The target is an acyl-CoA thioester hydrolase from Treponema, and the chain shown may be only one domain of it. Enzymes of this family cut the thioester bond that joins an acyl group to coenzyme A.

Target sequence: MEKVLLEAEMPFKVEFYDVDTMGVVWHGNYIKYMEAVRCVLLDKIGYGYSEMMKEGFAFPVITINLKYVRSLVFGENAVIKAYLLEYKDRLRIKYEVLNSAGMVATKGETVQIAVDWNTKETQFESPELFVQRVEETIGNKAR

The binder is a minibinder of 63 residues. Its starting sequence, the first "best design so far", is this one: SNNYSDADFAGAPLVEMMYRSMRRVWVYVYQRGNRVMVTYDGKSVFFDTVEESEEYADREFYR

The site on the target is mostly one strand, I62 to Y68, with V61 in the loop before it and H27 and I31 on a nearby helix. It mixes greasy side chains (I31, I62, I64, L66) with polar ones (T63, N65) and a positive charge, K67. The binder lays its own first strand, roughly residues 15 to 20, along this target strand, and the two backbones hydrogen-bond to each other. Everything said here about binding, structures and outcomes alike, comes from computed predictions, not from measurements.

What happens when the starting design takes V15I + R20K + Y62H?

Result: the mutant comes out behind in the prediction, so the starting design remains the best design so far. V15 pairs with the target's Y68 through its backbone, R20 packs on T63 and hydrogen-bonds to N65 and the backbone of I64, and Y62 only grazes N65. The mutant has no reliable bound pose, so its new contacts can't be read. Lysine keeps arginine's charge but has fewer hydrogen-bonding groups, which may contribute.

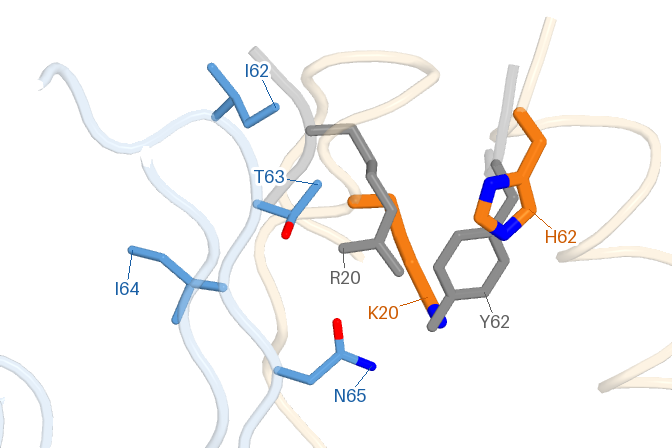
In this close-up of R20K and Y62H, laid onto the earlier design's pose, the old side chains are gray, the new ones orange and the target's I62, T63, I64 and N65 blue. Here and below, any dashes link polar atoms that lie close in one sampled model; some don't hold up in repeat predictions, and the text doesn't count them.

What do M18I + S21A do to the starting design?

Result: predicted affinity rises, and this mutant becomes the best design so far. Residue 18, on the first strand, grazes the target's I64 and N65 before and after. In the loop that follows, S21 loses its side-chain hydrogen bond to the backbone of I62, while A21 keeps the backbone pairing and the packing there. Nonpolar alanine may simply suit greasy I62, though the two edits aren't separated.

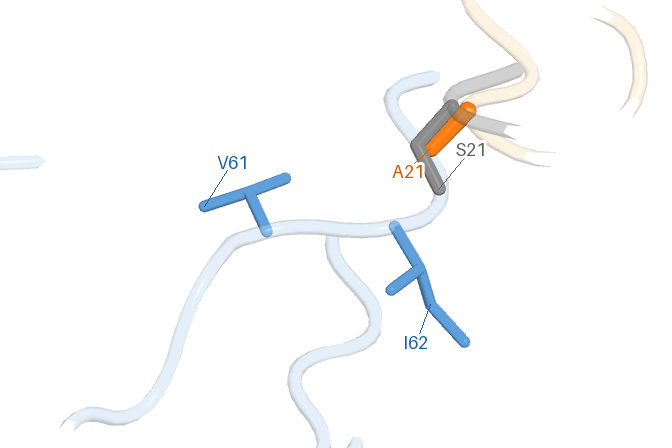
S21A is shown beside the target's V61 and I62.

How does the best design so far respond to E16D + I18M?

Result: the mutant falls far behind in the prediction and is not carried forward. E16, on the first strand, hydrogen-bonds to the target's N65 and packs on K67. Aspartate has the same charge on a shorter side chain, so it may reach these partners less well. No dependable pose is predicted to check this, and I18M came along too.

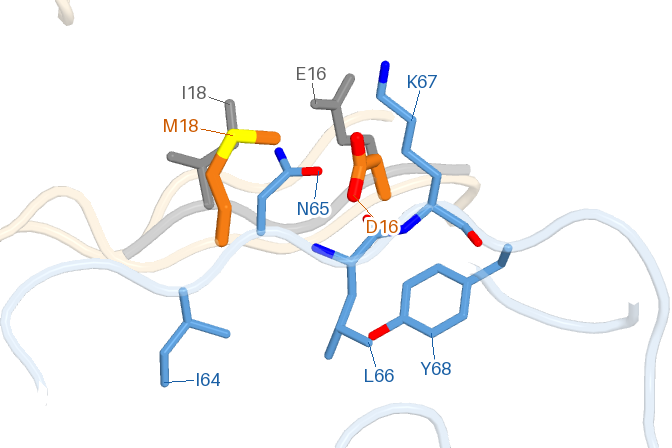
E16D and I18M are laid onto the earlier design's pose, near the target's I64, N65, L66, K67 and Y68.

What if the charge at position 16 is reversed and the loop residue made bulky, with E16K + A21F?

Result: predicted affinity falls by a large margin, and the best design so far stands. E16 sits against the target's positive K67, so a lysine there probably meets repulsion. A21 lies close to I62, where phenylalanine is much larger. The bound pose is uncertain, and the share of each edit is unknown.

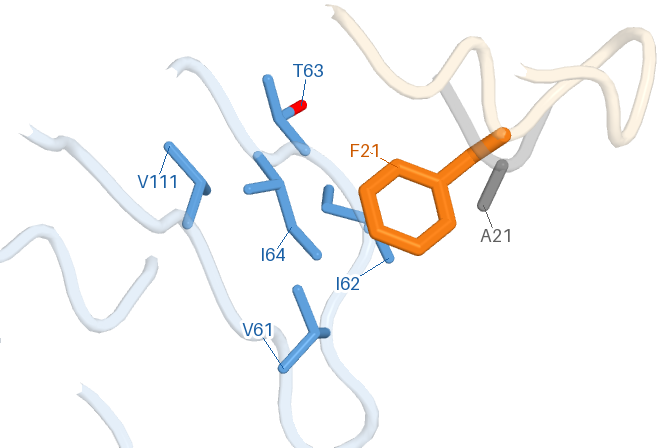
A21F is laid onto the earlier design's pose, with the target's V61, I62, T63, I64 and V111.

Can the interface take L14R + Y19W + R20Y?

Result: no, the mutant comes out far behind in the prediction, and the design before it is kept. L14 packs on the target's H27 and Y68, Y19 packs on I62, T63 and I64, and R20 hydrogen-bonds to T63. One plausible reason is that L14R puts a charge where a greasy side chain was packed. With three edits at once and no trusted pose, that stays a guess.

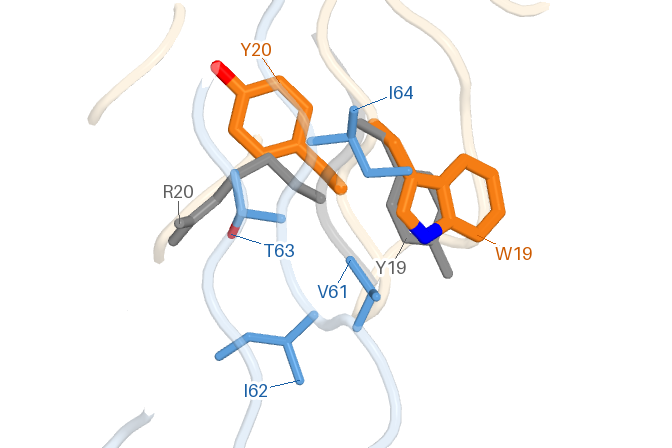
Y19W and R20Y are shown near the target's V61, I62, T63 and I64.

What follows from W26I + Y62K?

Result: the mutant comes out ahead in the prediction and becomes the best design so far. The contacts don't explain why. W26, on the second strand, had packed on the target's I31, and I26 has no lasting contact. Y62, near the binder's end, had a hydrogen bond to N65, whereas K62 sits close to K67, which has the same charge. Elsewhere, M17 gains packing on I64, and R20 trades its hydrogen bond to T63 for packing.

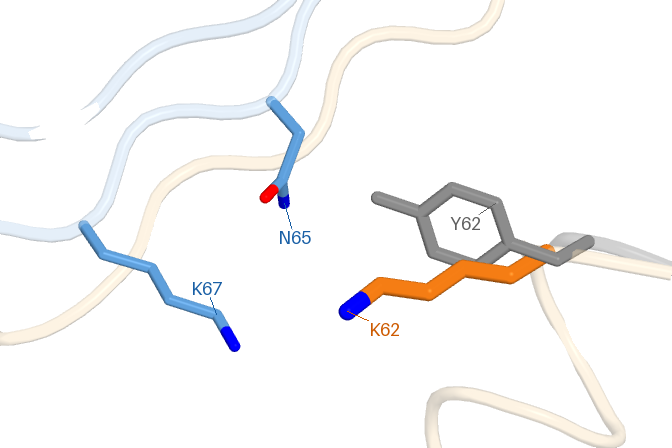
Y62K is shown near the target's N65 and K67.

Do N2A + A57L matter, given that neither residue touches the target?

Result: they do, as predicted affinity falls sharply and the edits are dropped. N2 is in a loop near the start of the binder and A57 is on its helix. Neither gains a contact, but the whole pose shifts and E16 loses its hydrogen bond to the target's N65. The effect is presumably indirect, and the contacts don't say which edit causes it.

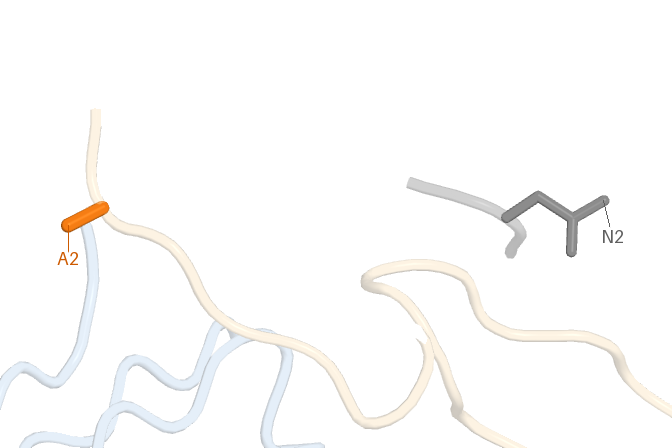
N2A is shown with the old binder laid onto the new pose, and no target residue is close enough to be drawn.

What becomes of the best design so far with M17D + A21F?

Result: the mutant is far behind in the prediction, and the best design so far is unchanged. M17, in the middle of the first strand, packs on the target's I64, L66 and Y68, and its backbone pairs with L66. Aspartate would put a negative charge among those greasy side chains, a likely cost. A21F is a second possible cause, and no pose is predicted with confidence.

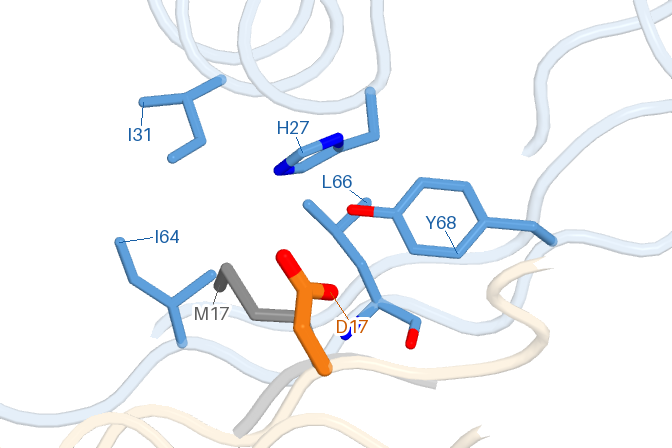
M17D is laid onto the earlier design's pose, beside the target's H27, I31, I64, L66 and Y68.

Do other greasy side chains serve as well, in L14M + V15F + A21L?

Result: the prediction puts this mutant far behind, and it is set aside. L14 packs on the target's H27 and Y68, V15 pairs with Y68 through its backbone, and A21 does the same with I62 while packing on it. All three replacements are nonpolar, so size or shape may matter here as well as greasiness. The model gives no firm pose, and the edits can't be ranked.

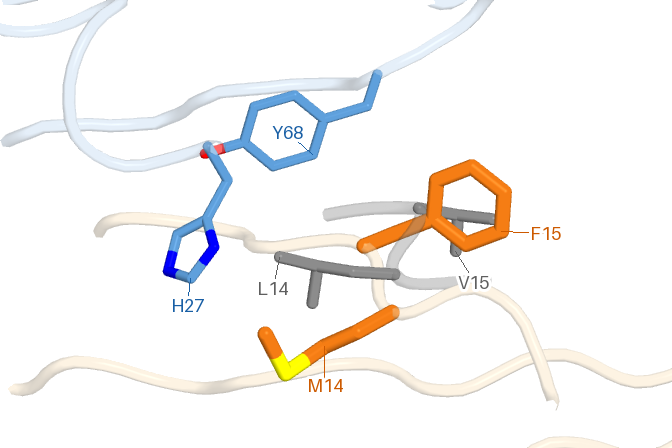
L14M and V15F are laid onto the earlier design's pose, near the target's H27 and Y68.

What does a large aromatic do at position 16, in E16W + I18L?

Result: predicted affinity drops a long way, so the best design so far holds its place. Tryptophan has no negative charge to set against the target's K67, which E16 packs on, and that is a reasonable suspect. I18 only grazes I64 and N65. The mutant's own contacts can't be trusted, and the two edits are not told apart.

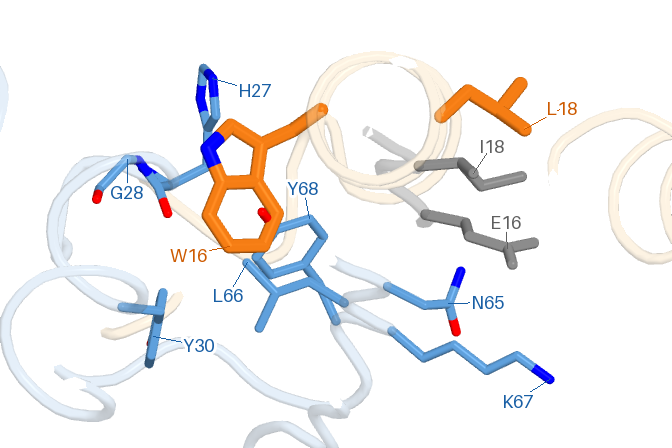
E16W and I18L are laid onto the earlier design's pose, with N65, L66, K67 and Y68 among the target residues drawn.

How do A21F + M22E fare, side by side in the loop?

Result: the mutant comes out behind in the prediction, though not by a wide margin, and is not adopted. This time the pose holds. F21 keeps both the backbone pairing with the target's I62 and the packing on it, and residue 22 touches nothing before or after. The contacts therefore don't account for the loss. They show only that a bigger side chain at 21 adds no listed contact.

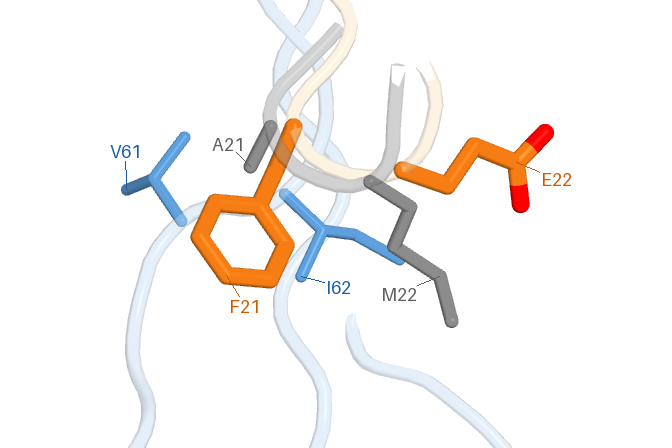
A21F and M22E are shown near the target's V61 and I62.

What if one charge is neutralized and another reversed, with E16Q + R20D?

Result: the mutant lands far behind in the prediction, and the earlier design is retained. E16 hydrogen-bonds to the target's N65 and packs on K67, while R20 packs on T63. Aspartate is shorter than arginine and opposite in charge, so it may cover T63 poorly. Without a credible pose, the loss can't be pinned on either edit.

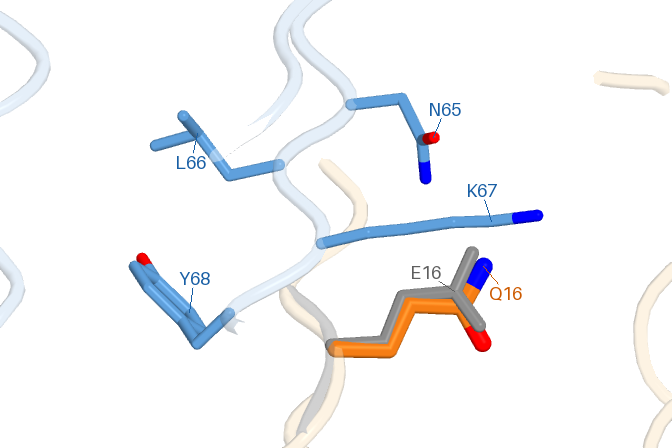
E16Q is laid onto the earlier design's pose, near the target's N65, L66, K67 and Y68.

Does a flexible greasy side chain suit the loop better, in A21M + Y28L?

Result: predicted affinity falls, plainly but not drastically, and the best design so far stays. M21 keeps the backbone pairing and the packing on the target's I62. On the second strand, Y28 had only grazed H27, and L28 loses even that. So slight a lost contact is a weak explanation, and the cause remains open.

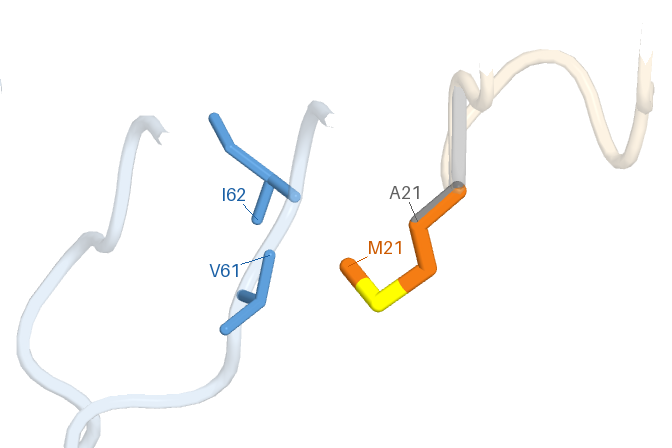
A21M is shown near the target's V61 and I62.

Can more greasy contact make up for a reversed charge, in E16K + M17F + I18M?

Result: it does not, and the mutant is far behind in the prediction and goes no further. F17 keeps M17's contacts and adds packing on the target's I31. K16, however, loses the hydrogen bond to N65 and the packing on K67, and only brushes L66 and Y68. Repulsion between the two lysines fits this, but the whole pose also shifts, and three edits are mixed.

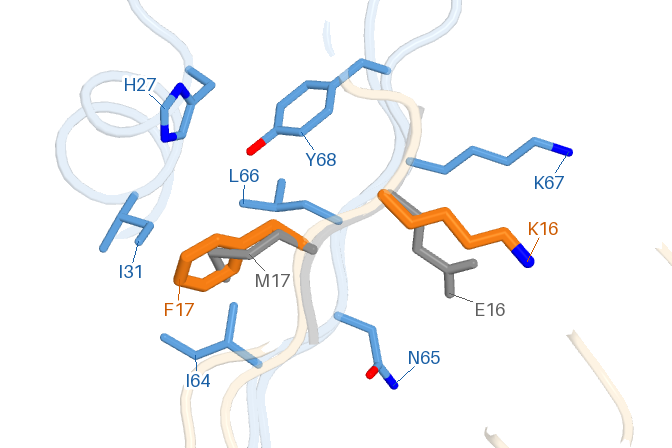
M17F and E16K are shown with the target's H27, I31, I64, N65, L66, K67 and Y68.

What do E16V + R20K + K62R do together?

Result: predicted affinity falls far, and the best design so far remains in place. Valine can neither hydrogen-bond to the target's N65 through its side chain nor offer a charge to K67, as E16 can. That is a likely weakness. R20K and K62R both keep a positive charge, but with no settled pose their effects are unknown.

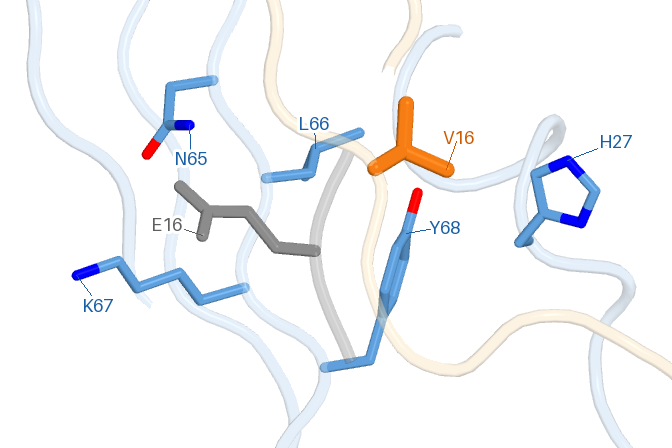
E16V is laid onto the earlier design's pose, near the target's H27, N65, L66, K67 and Y68.

And N3D + I18F + R20D?

Result: this mutant too is well behind in the prediction, and it is discarded. N3 sits in a loop away from the target, I18 grazes I64 and N65, and R20 packs on T63. Swapping arginine's long side chain for a short one of opposite charge may again cost contact with T63. The pose is not reliable enough to confirm it.

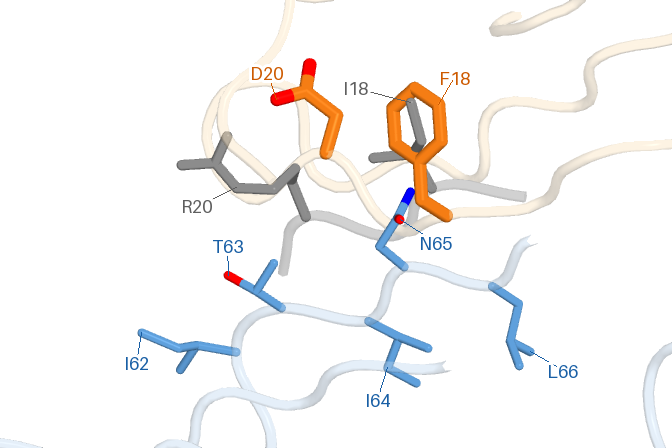
R20D and I18F are laid onto the earlier design's pose, near the target's I62, T63, I64, N65 and L66.

What happens with V15S + M17F + A21R?

Result: the mutant comes out far behind in the prediction, leaving the best design so far untouched. These positions pair through their backbones with the target's Y68, L66 and I62 in turn. A21R places a large charged side chain by greasy I62, which could be unfavorable. The predicted pose is too unsure to show which pairings survive, or which edit weighs most.

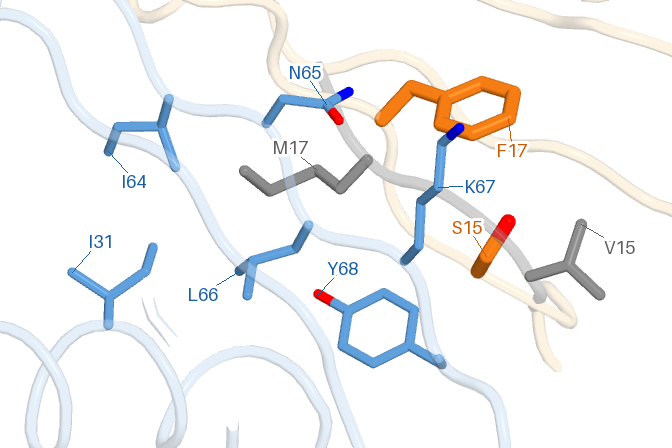
M17F and V15S are laid onto the earlier design's pose, near the target's I31, I64, N65, L66, K67 and Y68.

Can M22D + E51D + A57L change anything from outside the interface?

Result: they can, for the mutant comes out ahead in the prediction and becomes the best design so far. Residue 22 is in the loop after the first strand, and 51 and 57 are on the helix. None has a steady contact with the target before or after, so the contacts don't explain the gain. An effect on the binder's own fold is possible. A57L also occurred beside N2A in a mutant that fell, so its company matters.

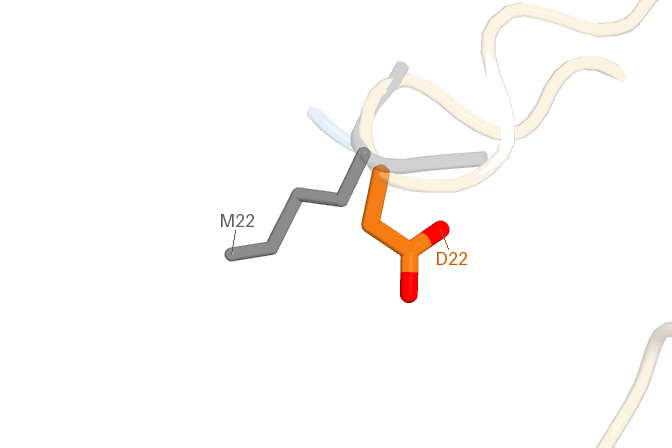
M22D is shown, with no target residue close enough to be drawn.

What do E16Q + Y19S do to this design?

Result: predicted affinity falls by a large margin, and the edits are rejected. Q16 keeps the hydrogen bond to the target's N65 and the packing on K67. S19 keeps its backbone pairing with I64 and packs on it, but no longer on I62 or T63, and M17 loses its packing on I64. Serine's small side chain probably covers too little, though E16Q may also contribute.

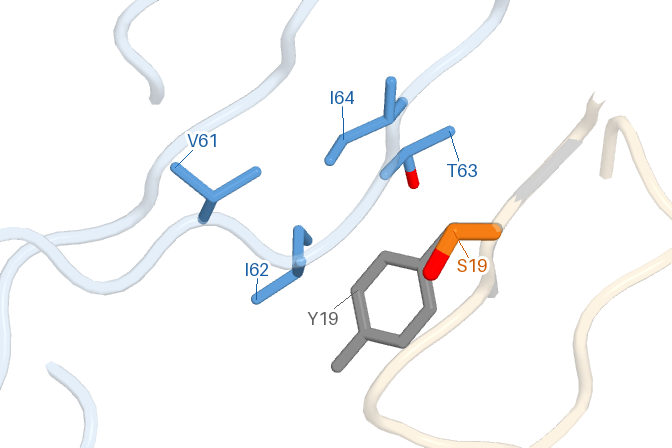
Y19S is shown near the target's V61, I62, T63 and I64.

The overall best is therefore the mutant with M22D + E51D + A57L, which also carries M18I, S21A, W26I and Y62K. It is predicted to be far better than the start, with a confident interface. Its sequence is: SNNYSDADFAGAPLVEMIYRADRRVIVYVYQRGNRVMVTYDGKSVFFDTVDESEEYLDREFKR

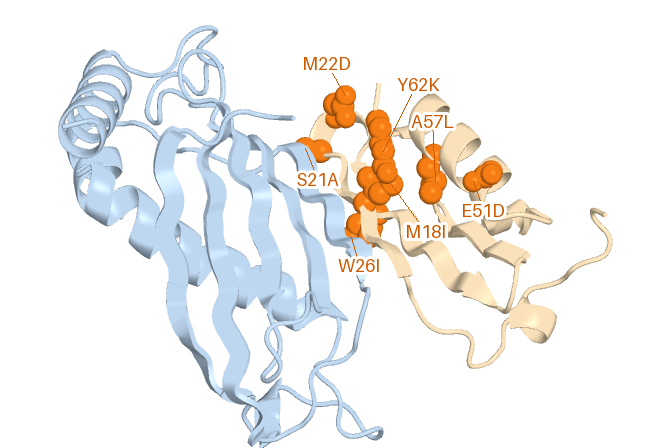
The whole final complex is shown with the target pale blue, the binder pale orange and the side chains that differ from the start as orange spheres.

What does this target want from a binder? The predictions favor a strand laid along I62 to Y68, with binder residues 15, 17, 19 and 21 pairing through their backbones. Between and beside those pairings, side chains do distinct jobs. L14 is a greasy contact for H27 and Y68. M17 is a flexible nonpolar one for I64, L66 and Y68, and phenylalanine there did not help in the combinations tried. Y19 is a broad aromatic over I62, T63 and I64. E16 offers a hydrogen bond to N65 and a negative charge near K67. Its five replacements all came in mutants that fell, although glutamine could keep the contacts. R20 reaches T63, and no replacement tried there came out ahead. Small alanine suits position 21, where every larger side chain appeared in a losing mutant.

The predictions advise against a positive charge at 16, a charge at 17 and bulk at 21. Since every mutant combined edits, these are leanings rather than proofs. K62 is a caution against simple rules, as it sits near K67 in the best design despite the like charge. Residues that never touch the target also deserve attention, because edits there went both ways.